The target is a bacterial SMc04008-like domain-containing protein.

Target sequence: MTDPKTETIPDIRTASMAMSPDDIRNAEAAAFRRLLSHLAARPDVQNIELMNLAGFCRNCLANWYRDAATEAGHPIDKDAARLHVYGMPYEEWRALNQREATDDQKQAFERNRPQE

Starting minibinder sequence: GITEESIEKAFELYKKLVDQLIKESKEGKLLQITVTEETEKEFRRDVEEMEEVMKTMGLREKIRRLRRKFRRLSWVLALTDIDYASVYRILYQ

All structures, and every verdict on whether a substitution strengthened, weakened or preserved binding, were computed rather than measured.

The first candidate carried Gln93Met, at the binder's C-terminus, and its predicted binding was equivalent to that of the starting design, its parent. Gln93 had only grazed the target's Glu71, whereas methionine lay against the target's Thr70. Elsewhere, the binder's Leu31 lost contact with target residues Tyr90 and Arg94, and its Arg72 no longer rested on the target's Pro114. The exchange brought no net gain, and the parent was kept.

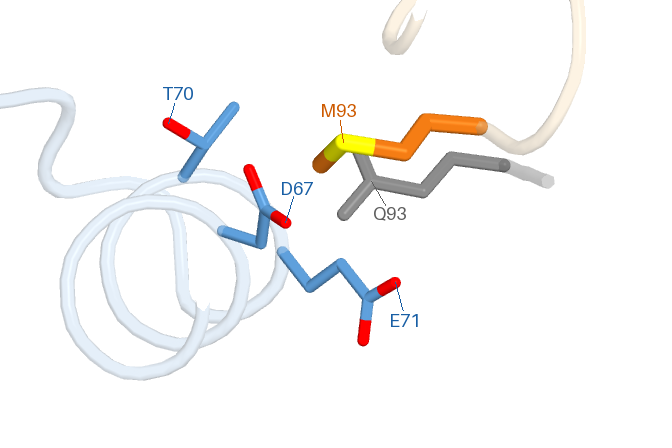
Gln93Met, with the old side chain in gray, the new one in orange, and target residues Asp67, Thr70 and Glu71 in blue. The close-ups each come from a single predicted structure, whose polar contacts are dashed; the description keeps to bonds found in a majority of the models.

The predicted effect of Glu42Asn, in the binder's second helix, was neutral. Glutamate had formed a salt bridge with the target's Arg113, which the shorter, uncharged asparagine hardly reached. That charge pair apparently contributed little, as can happen when water competes for both partners. Glu42 stayed.

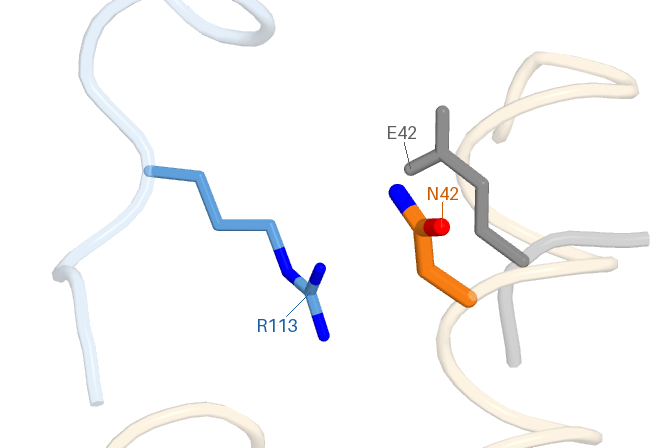
Glu42Asn, shown with the target's Arg113.

Following Leu79Trp, in the third helix, the binder was predicted to bind more weakly. Leucine had nestled among the target's Asn47, Ile48, Met51 and Phe109. Tryptophan kept these neighbors and added Cys57, and new contacts appeared at binder positions 32, 36 and 39, but the binder's Arg71 and Arg72 both lost their hold on the target's Pro114. The bulky ring may have shifted the helix in a site better sized for leucine. The substitution was dropped.

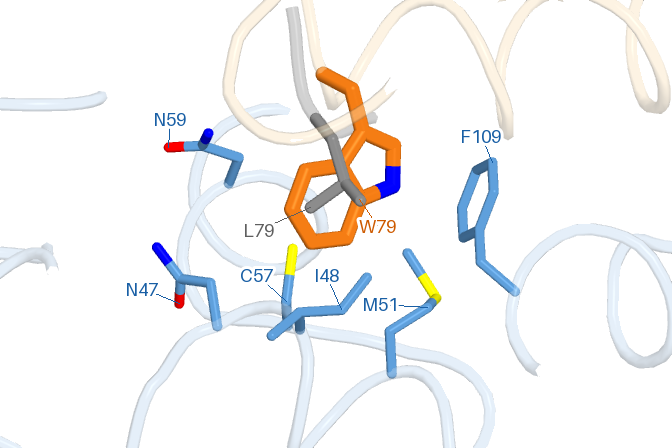
Leu79Trp among target residues Asn47, Ile48, Met51, Cys57 and Phe109.

Set against the parent, Arg71Val in the third helix came out equivalent in modelled binding. Valine touched the target's Pro114 as arginine had, suggesting that this contact needed no charge. The binder's Gln32 gained contact with the target's Ile48, while its Trp75 lost a hydrogen bond to the backbone of the target's Phe109. The parent was unchanged.

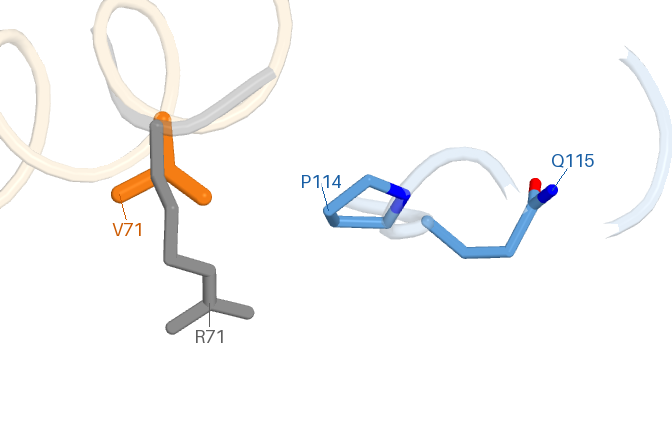
Arg71Val beside the target's Pro114 and Gln115.

Gln32Leu, in the loop before the second helix, had a neutral effect on computed binding. Both side chains leaned on the target's Gln98, and in this parent the glutamine had no steady hydrogen bonds to the target to lose. The binder's Thr36 and Thr39 gained contacts while its Leu31, Arg71 and Arg72 gave some up. Glutamine was retained.

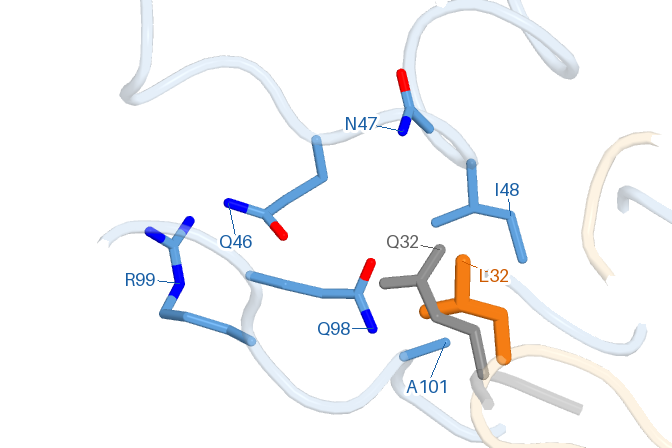
Gln32Leu with target residues Gln46, Asn47, Ile48, Gln98 and Arg99.

After Trp75Ile, in the third helix, the binder was expected to bind about as strongly as before. Tryptophan had spread across the target's Met51, Gly55, Phe109, Asn112, Arg113 and Pro114, and had hydrogen-bonded to the Phe109 backbone. Isoleucine reached only Met51 and Pro114. Among other shifts, binder residues Arg72, Val76 and Ala78 settled against the target's Gln115, Phe109 and Asn59, respectively, which may have made up for the smaller side chain. Trp75 remained.

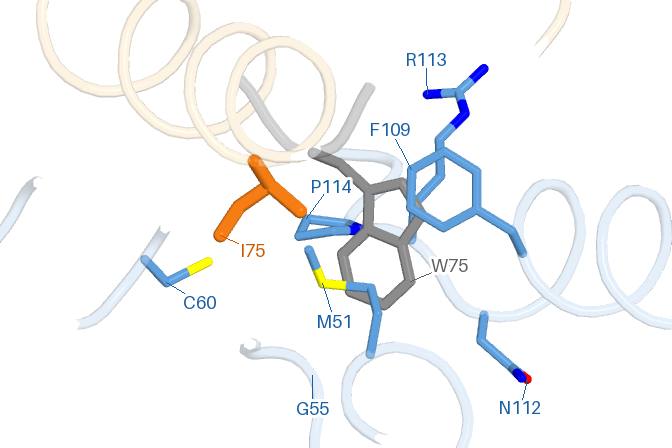
Trp75Ile amid the target's Met51, Gly55, Phe109, Asn112, Arg113 and Pro114.

Compared with the parent, Tyr88Lys in the fourth helix was predicted to bind far better. Tyrosine had simply rested against the target's Asp67, whereas lysine formed a salt bridge with it. A flexible, positively charged side chain is a natural partner for a carboxylate, and this pairing probably drove the gain. Some help may have come from the binder's Gln32, which now hydrogen-bonded to the target's Gln46 and Ile48 backbone, although the binder's Leu31 lost touch with the target's Tyr90. This candidate became the parent.

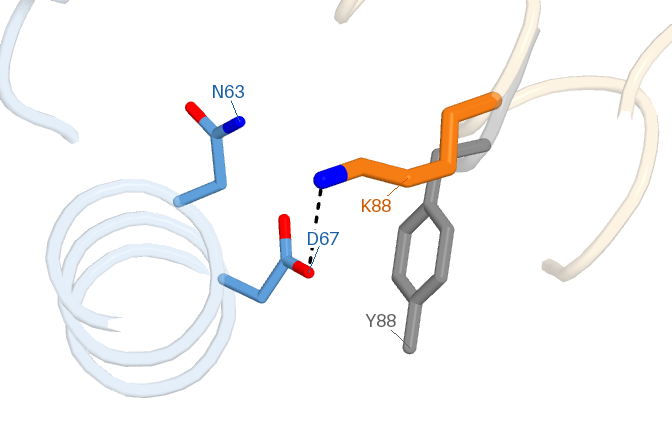
Tyr88Lys with the target's Asn63 and Asp67.

The effect of Thr39Val, in the second helix, was computed to be neutral. Valine resembles threonine in shape but lacks its hydroxyl, so a hydrogen bond to the target's Glu110 gave way to glancing contact with Glu110 and Arg113. The bond seemed to be worth little, and the substitution was not carried forward.

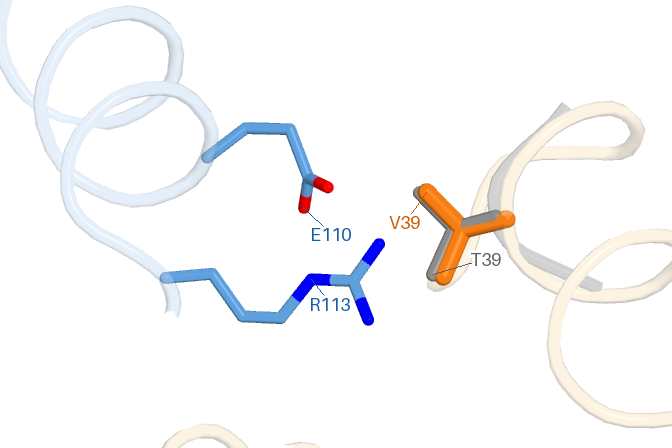
Thr39Val near target residues Glu110 and Arg113.

With Ala78His in its third helix, the binder was predicted to hold the target about as firmly as before. Histidine preserved alanine's contact with the target's Met51 and its backbone hydrogen bond to Asn59, and also reached the target's Cys60. The binder's Arg72 meanwhile lost a salt bridge to the target's Glu116. There was evidently room for a larger residue but no clear reward, so alanine stayed.

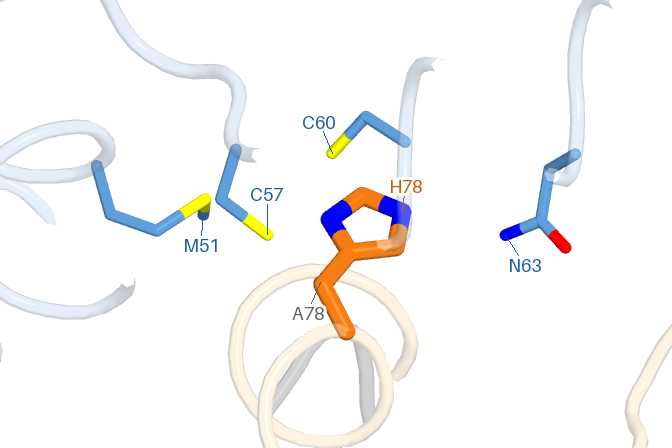
Ala78His with the target's Met51, Cys57, Cys60 and Asn63.

Relative to the parent, Leu30Tyr, in the loop before the second helix, gave better predicted binding. Neither residue made steady contact with the target. Next door, however, the binder's Leu31 came to lie against the target's Arg99 and Glu100 and formed a backbone-to-backbone hydrogen bond with Ala101. The benefit was thus probably indirect, through a repositioned loop, and it came despite the loss of the salt bridge from the binder's Arg72 to the target's Glu116. Tyr30 joined Lys88 in the new parent.

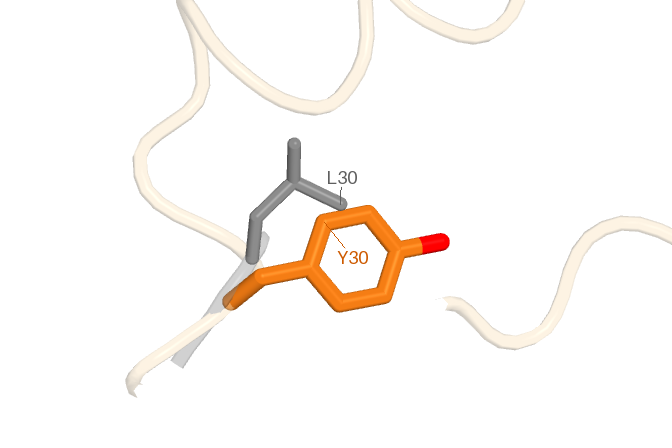
Leu30Tyr, with no target residue close enough to be drawn.

Glu49Met, in the second helix, was neutral in its modelled effect on binding. Glutamate had sat close to the target's Glu116, another negative charge, and methionine made no lasting contact with the target. Removing a repulsion might seem useful, but Glu116 ends the target chain and may be mobile enough to make such an encounter cheap. The parent stood.

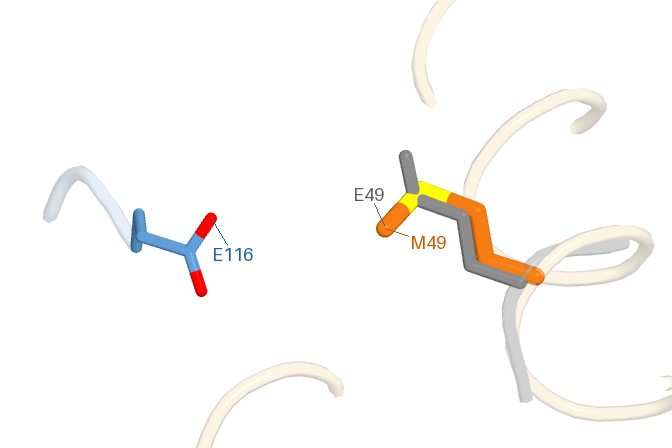
Glu49Met and the target's Glu116.

Following Val76Tyr, in the third helix, the binder was predicted to bind more strongly. Valine had scarcely reached the target's Phe109 and Arg113. Tyrosine lay against both of them and Glu110, and made hydrogen bonds to Glu110 and Arg113. The binder's Arg72 also settled against the target's Arg113. An aromatic ring tipped with a hydroxyl plausibly suited this mixed patch, filling the gap while offering a partner to its polar groups. Tyr76 was carried forward with Tyr30 and Lys88.

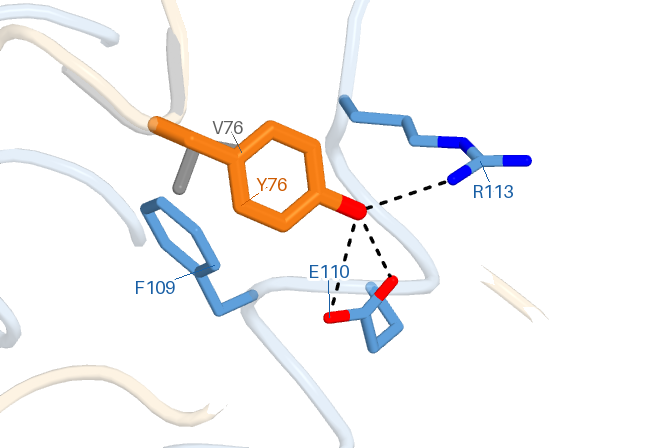
Val76Tyr with target residues Phe109, Glu110 and Arg113.

Against this parent, Arg71Lys was equivalent in computed binding. Lysine conserved both the positive charge and the contact with the target's Pro114, so arginine's guanidinium group appeared to offer nothing special at this third-helix position. The substitution was not adopted.

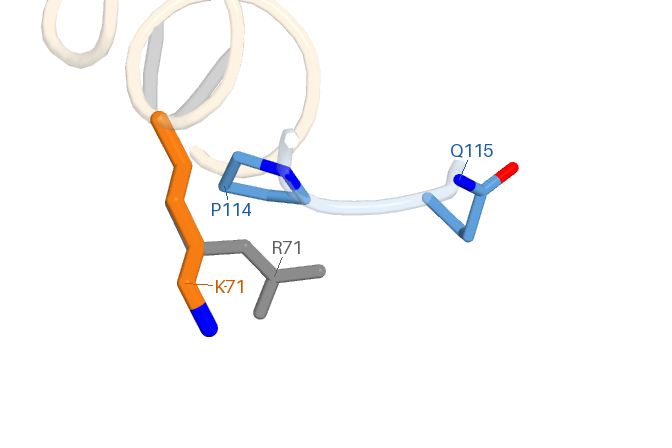
Arg71Lys alongside the target's Pro114 and Gln115.

The predicted effect of Arg71Leu, at the same position, was neutral. Leucine removed the charge yet still met the target's Pro114, as valine had. A proline ring presents a small hydrocarbon surface, which a branched nonpolar side chain could presumably cover as well as the stem of an arginine. Arg71 was kept.

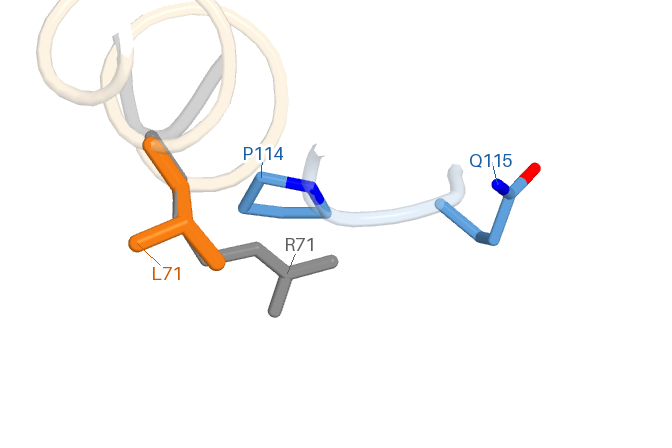
Arg71Leu next to target residues Pro114 and Gln115.

After Lys69Leu, in the third helix, modelled binding was about as strong as before. The salt bridge from lysine to the target's Glu116 disappeared, and leucine found no steady partner. The binder's Asp46 also ceased to sit near that glutamate, so an attraction and a repulsion vanished together. They may have cancelled, or both may have been weak. The parent was retained.

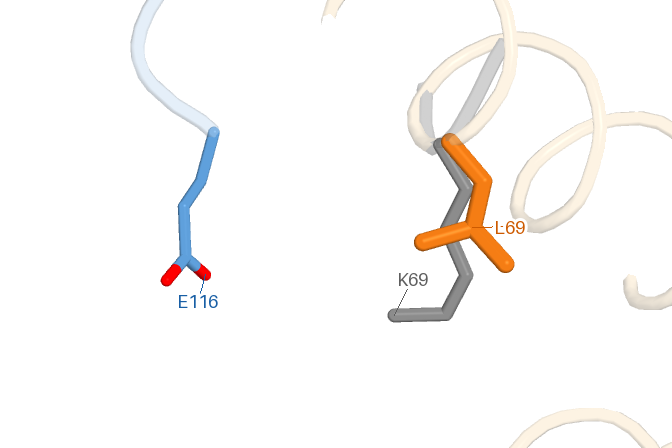
Lys69Leu, shown with the target's Glu116.

In comparison with the parent, the loop substitution Gln32Ile gave worse predicted binding. In this parent, glutamine hydrogen-bonded to the target's Gln46 and to the backbones of Asn47, Ile48 and Arg99, while lying against Ile48 and Gln98. Isoleucine, with no side-chain amide, kept only the Gln98 contact. The equally nonpolar leucine had been tolerated before this network formed, which suggested that the value of Gln32 depended on the rest of the binder, though isoleucine's branching near the backbone may also have mattered. Glutamine stayed.

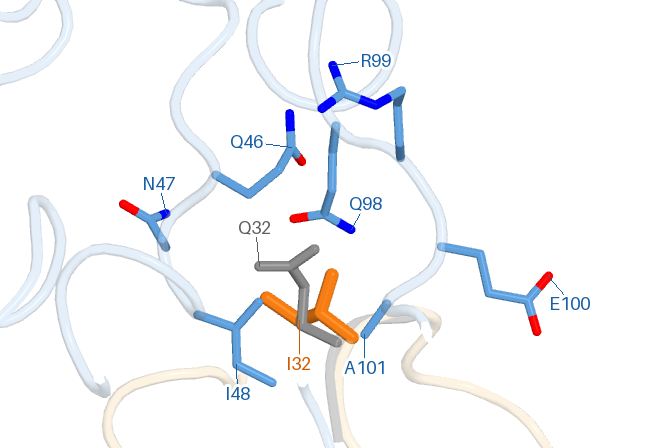
Gln32Ile among the target's Gln46, Asn47, Ile48, Gln98 and Arg99.

Arg72Met, in the third helix, had a neutral effect on predicted binding. Arginine had rested against the target's Arg113 despite their shared positive charge, and methionine kept the contact without the charge. The repulsion was probably mild, since neighboring arginines can stack and water screens their charges. The parent did not change.

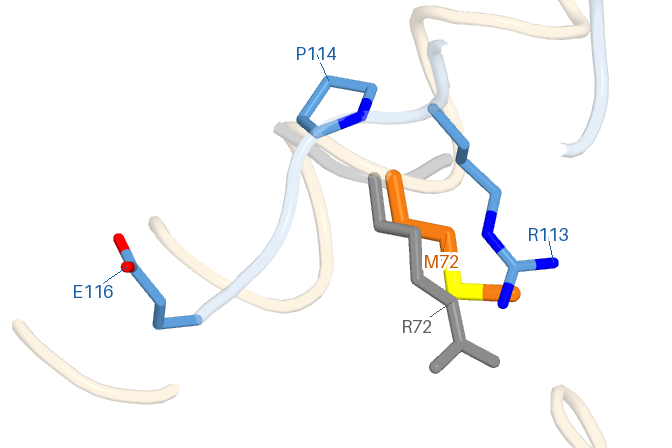
Arg72Met with target residues Arg113, Pro114 and Glu116.

Following Arg71Gln, the binder was expected to bind about as strongly as its parent. The polar, uncharged glutamine touched the target's Pro114 just as arginine, valine, lysine and leucine had, reinforcing the impression that this position cared little about side-chain chemistry. The substitution was set aside.

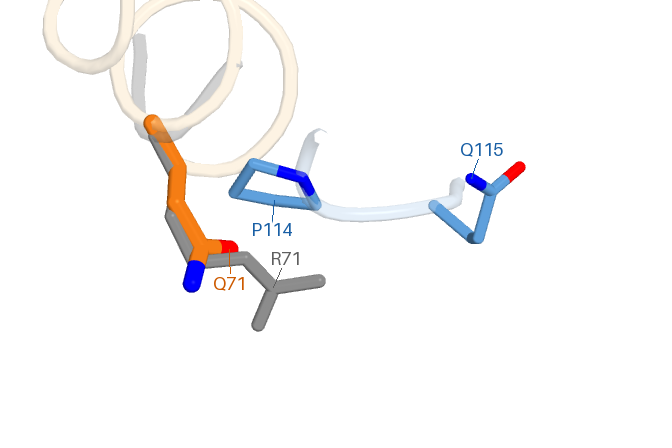
Arg71Gln near the target's Pro114 and Gln115.

The highest-ranked design in the series combined Leu30Tyr, Val76Tyr and Tyr88Lys. It was predicted to bind far better than the starting design, and its interface was modelled with confidence.

Final sequence: GITEESIEKAFELYKKLVDQLIKESKEGKYLQITVTEETEKEFRRDVEEMEEVMKTMGLREKIRRLRRKFRRLSWYLALTDIDYASVKRILYQ

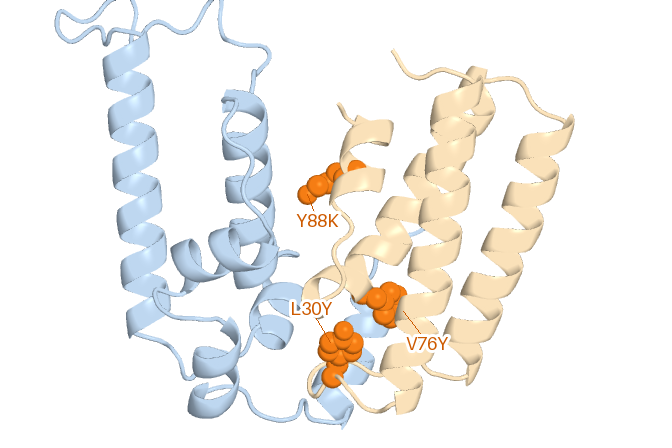
The whole final complex, with the target in pale blue, the binder in pale orange, and the binder's Tyr30, Tyr76 and Lys88 side chains as orange spheres.

Taken together, the predictions favored a binder that engaged this target in three regions. The first was polar. Lysine at binder position 88, facing the target's Asp67, gave the largest gain. Nearby, the binder's Asp81 and Asp83 paired with the target's Arg82 and Arg66, and its Tyr84 hydrogen-bonded to the target's Asn63, although these positions were never varied.

The second was the surface around the target's Met51 and Phe109, covered by the binder's third helix. Here the predictions favored tyrosine at position 76, long enough to reach the target's Phe109 and able to hydrogen-bond to Glu110 and Arg113, and a medium-sized hydrophobic residue, leucine, at 79. Position 75 accepted tryptophan or isoleucine, and 78 accepted alanine or histidine. The third region comprised the target's Gln46 to Ile48 and Gln98 to Ala101, met by the binder's loop. It favored the hydrogen-bonding amide of glutamine at 32, together with tyrosine at 30, which seemed to act through the placement of its neighbor.

The predictions argued against a ring as bulky as tryptophan at binder position 79, and against trading Gln32 for a nonpolar residue once its hydrogen bonds were in place. They offered little reward for adjusting the charges facing the target's Arg113 and Glu116, and the substitutions tried at binder positions 39, 42, 49, 69, 71, 72 and 93 all left expected binding about where it was.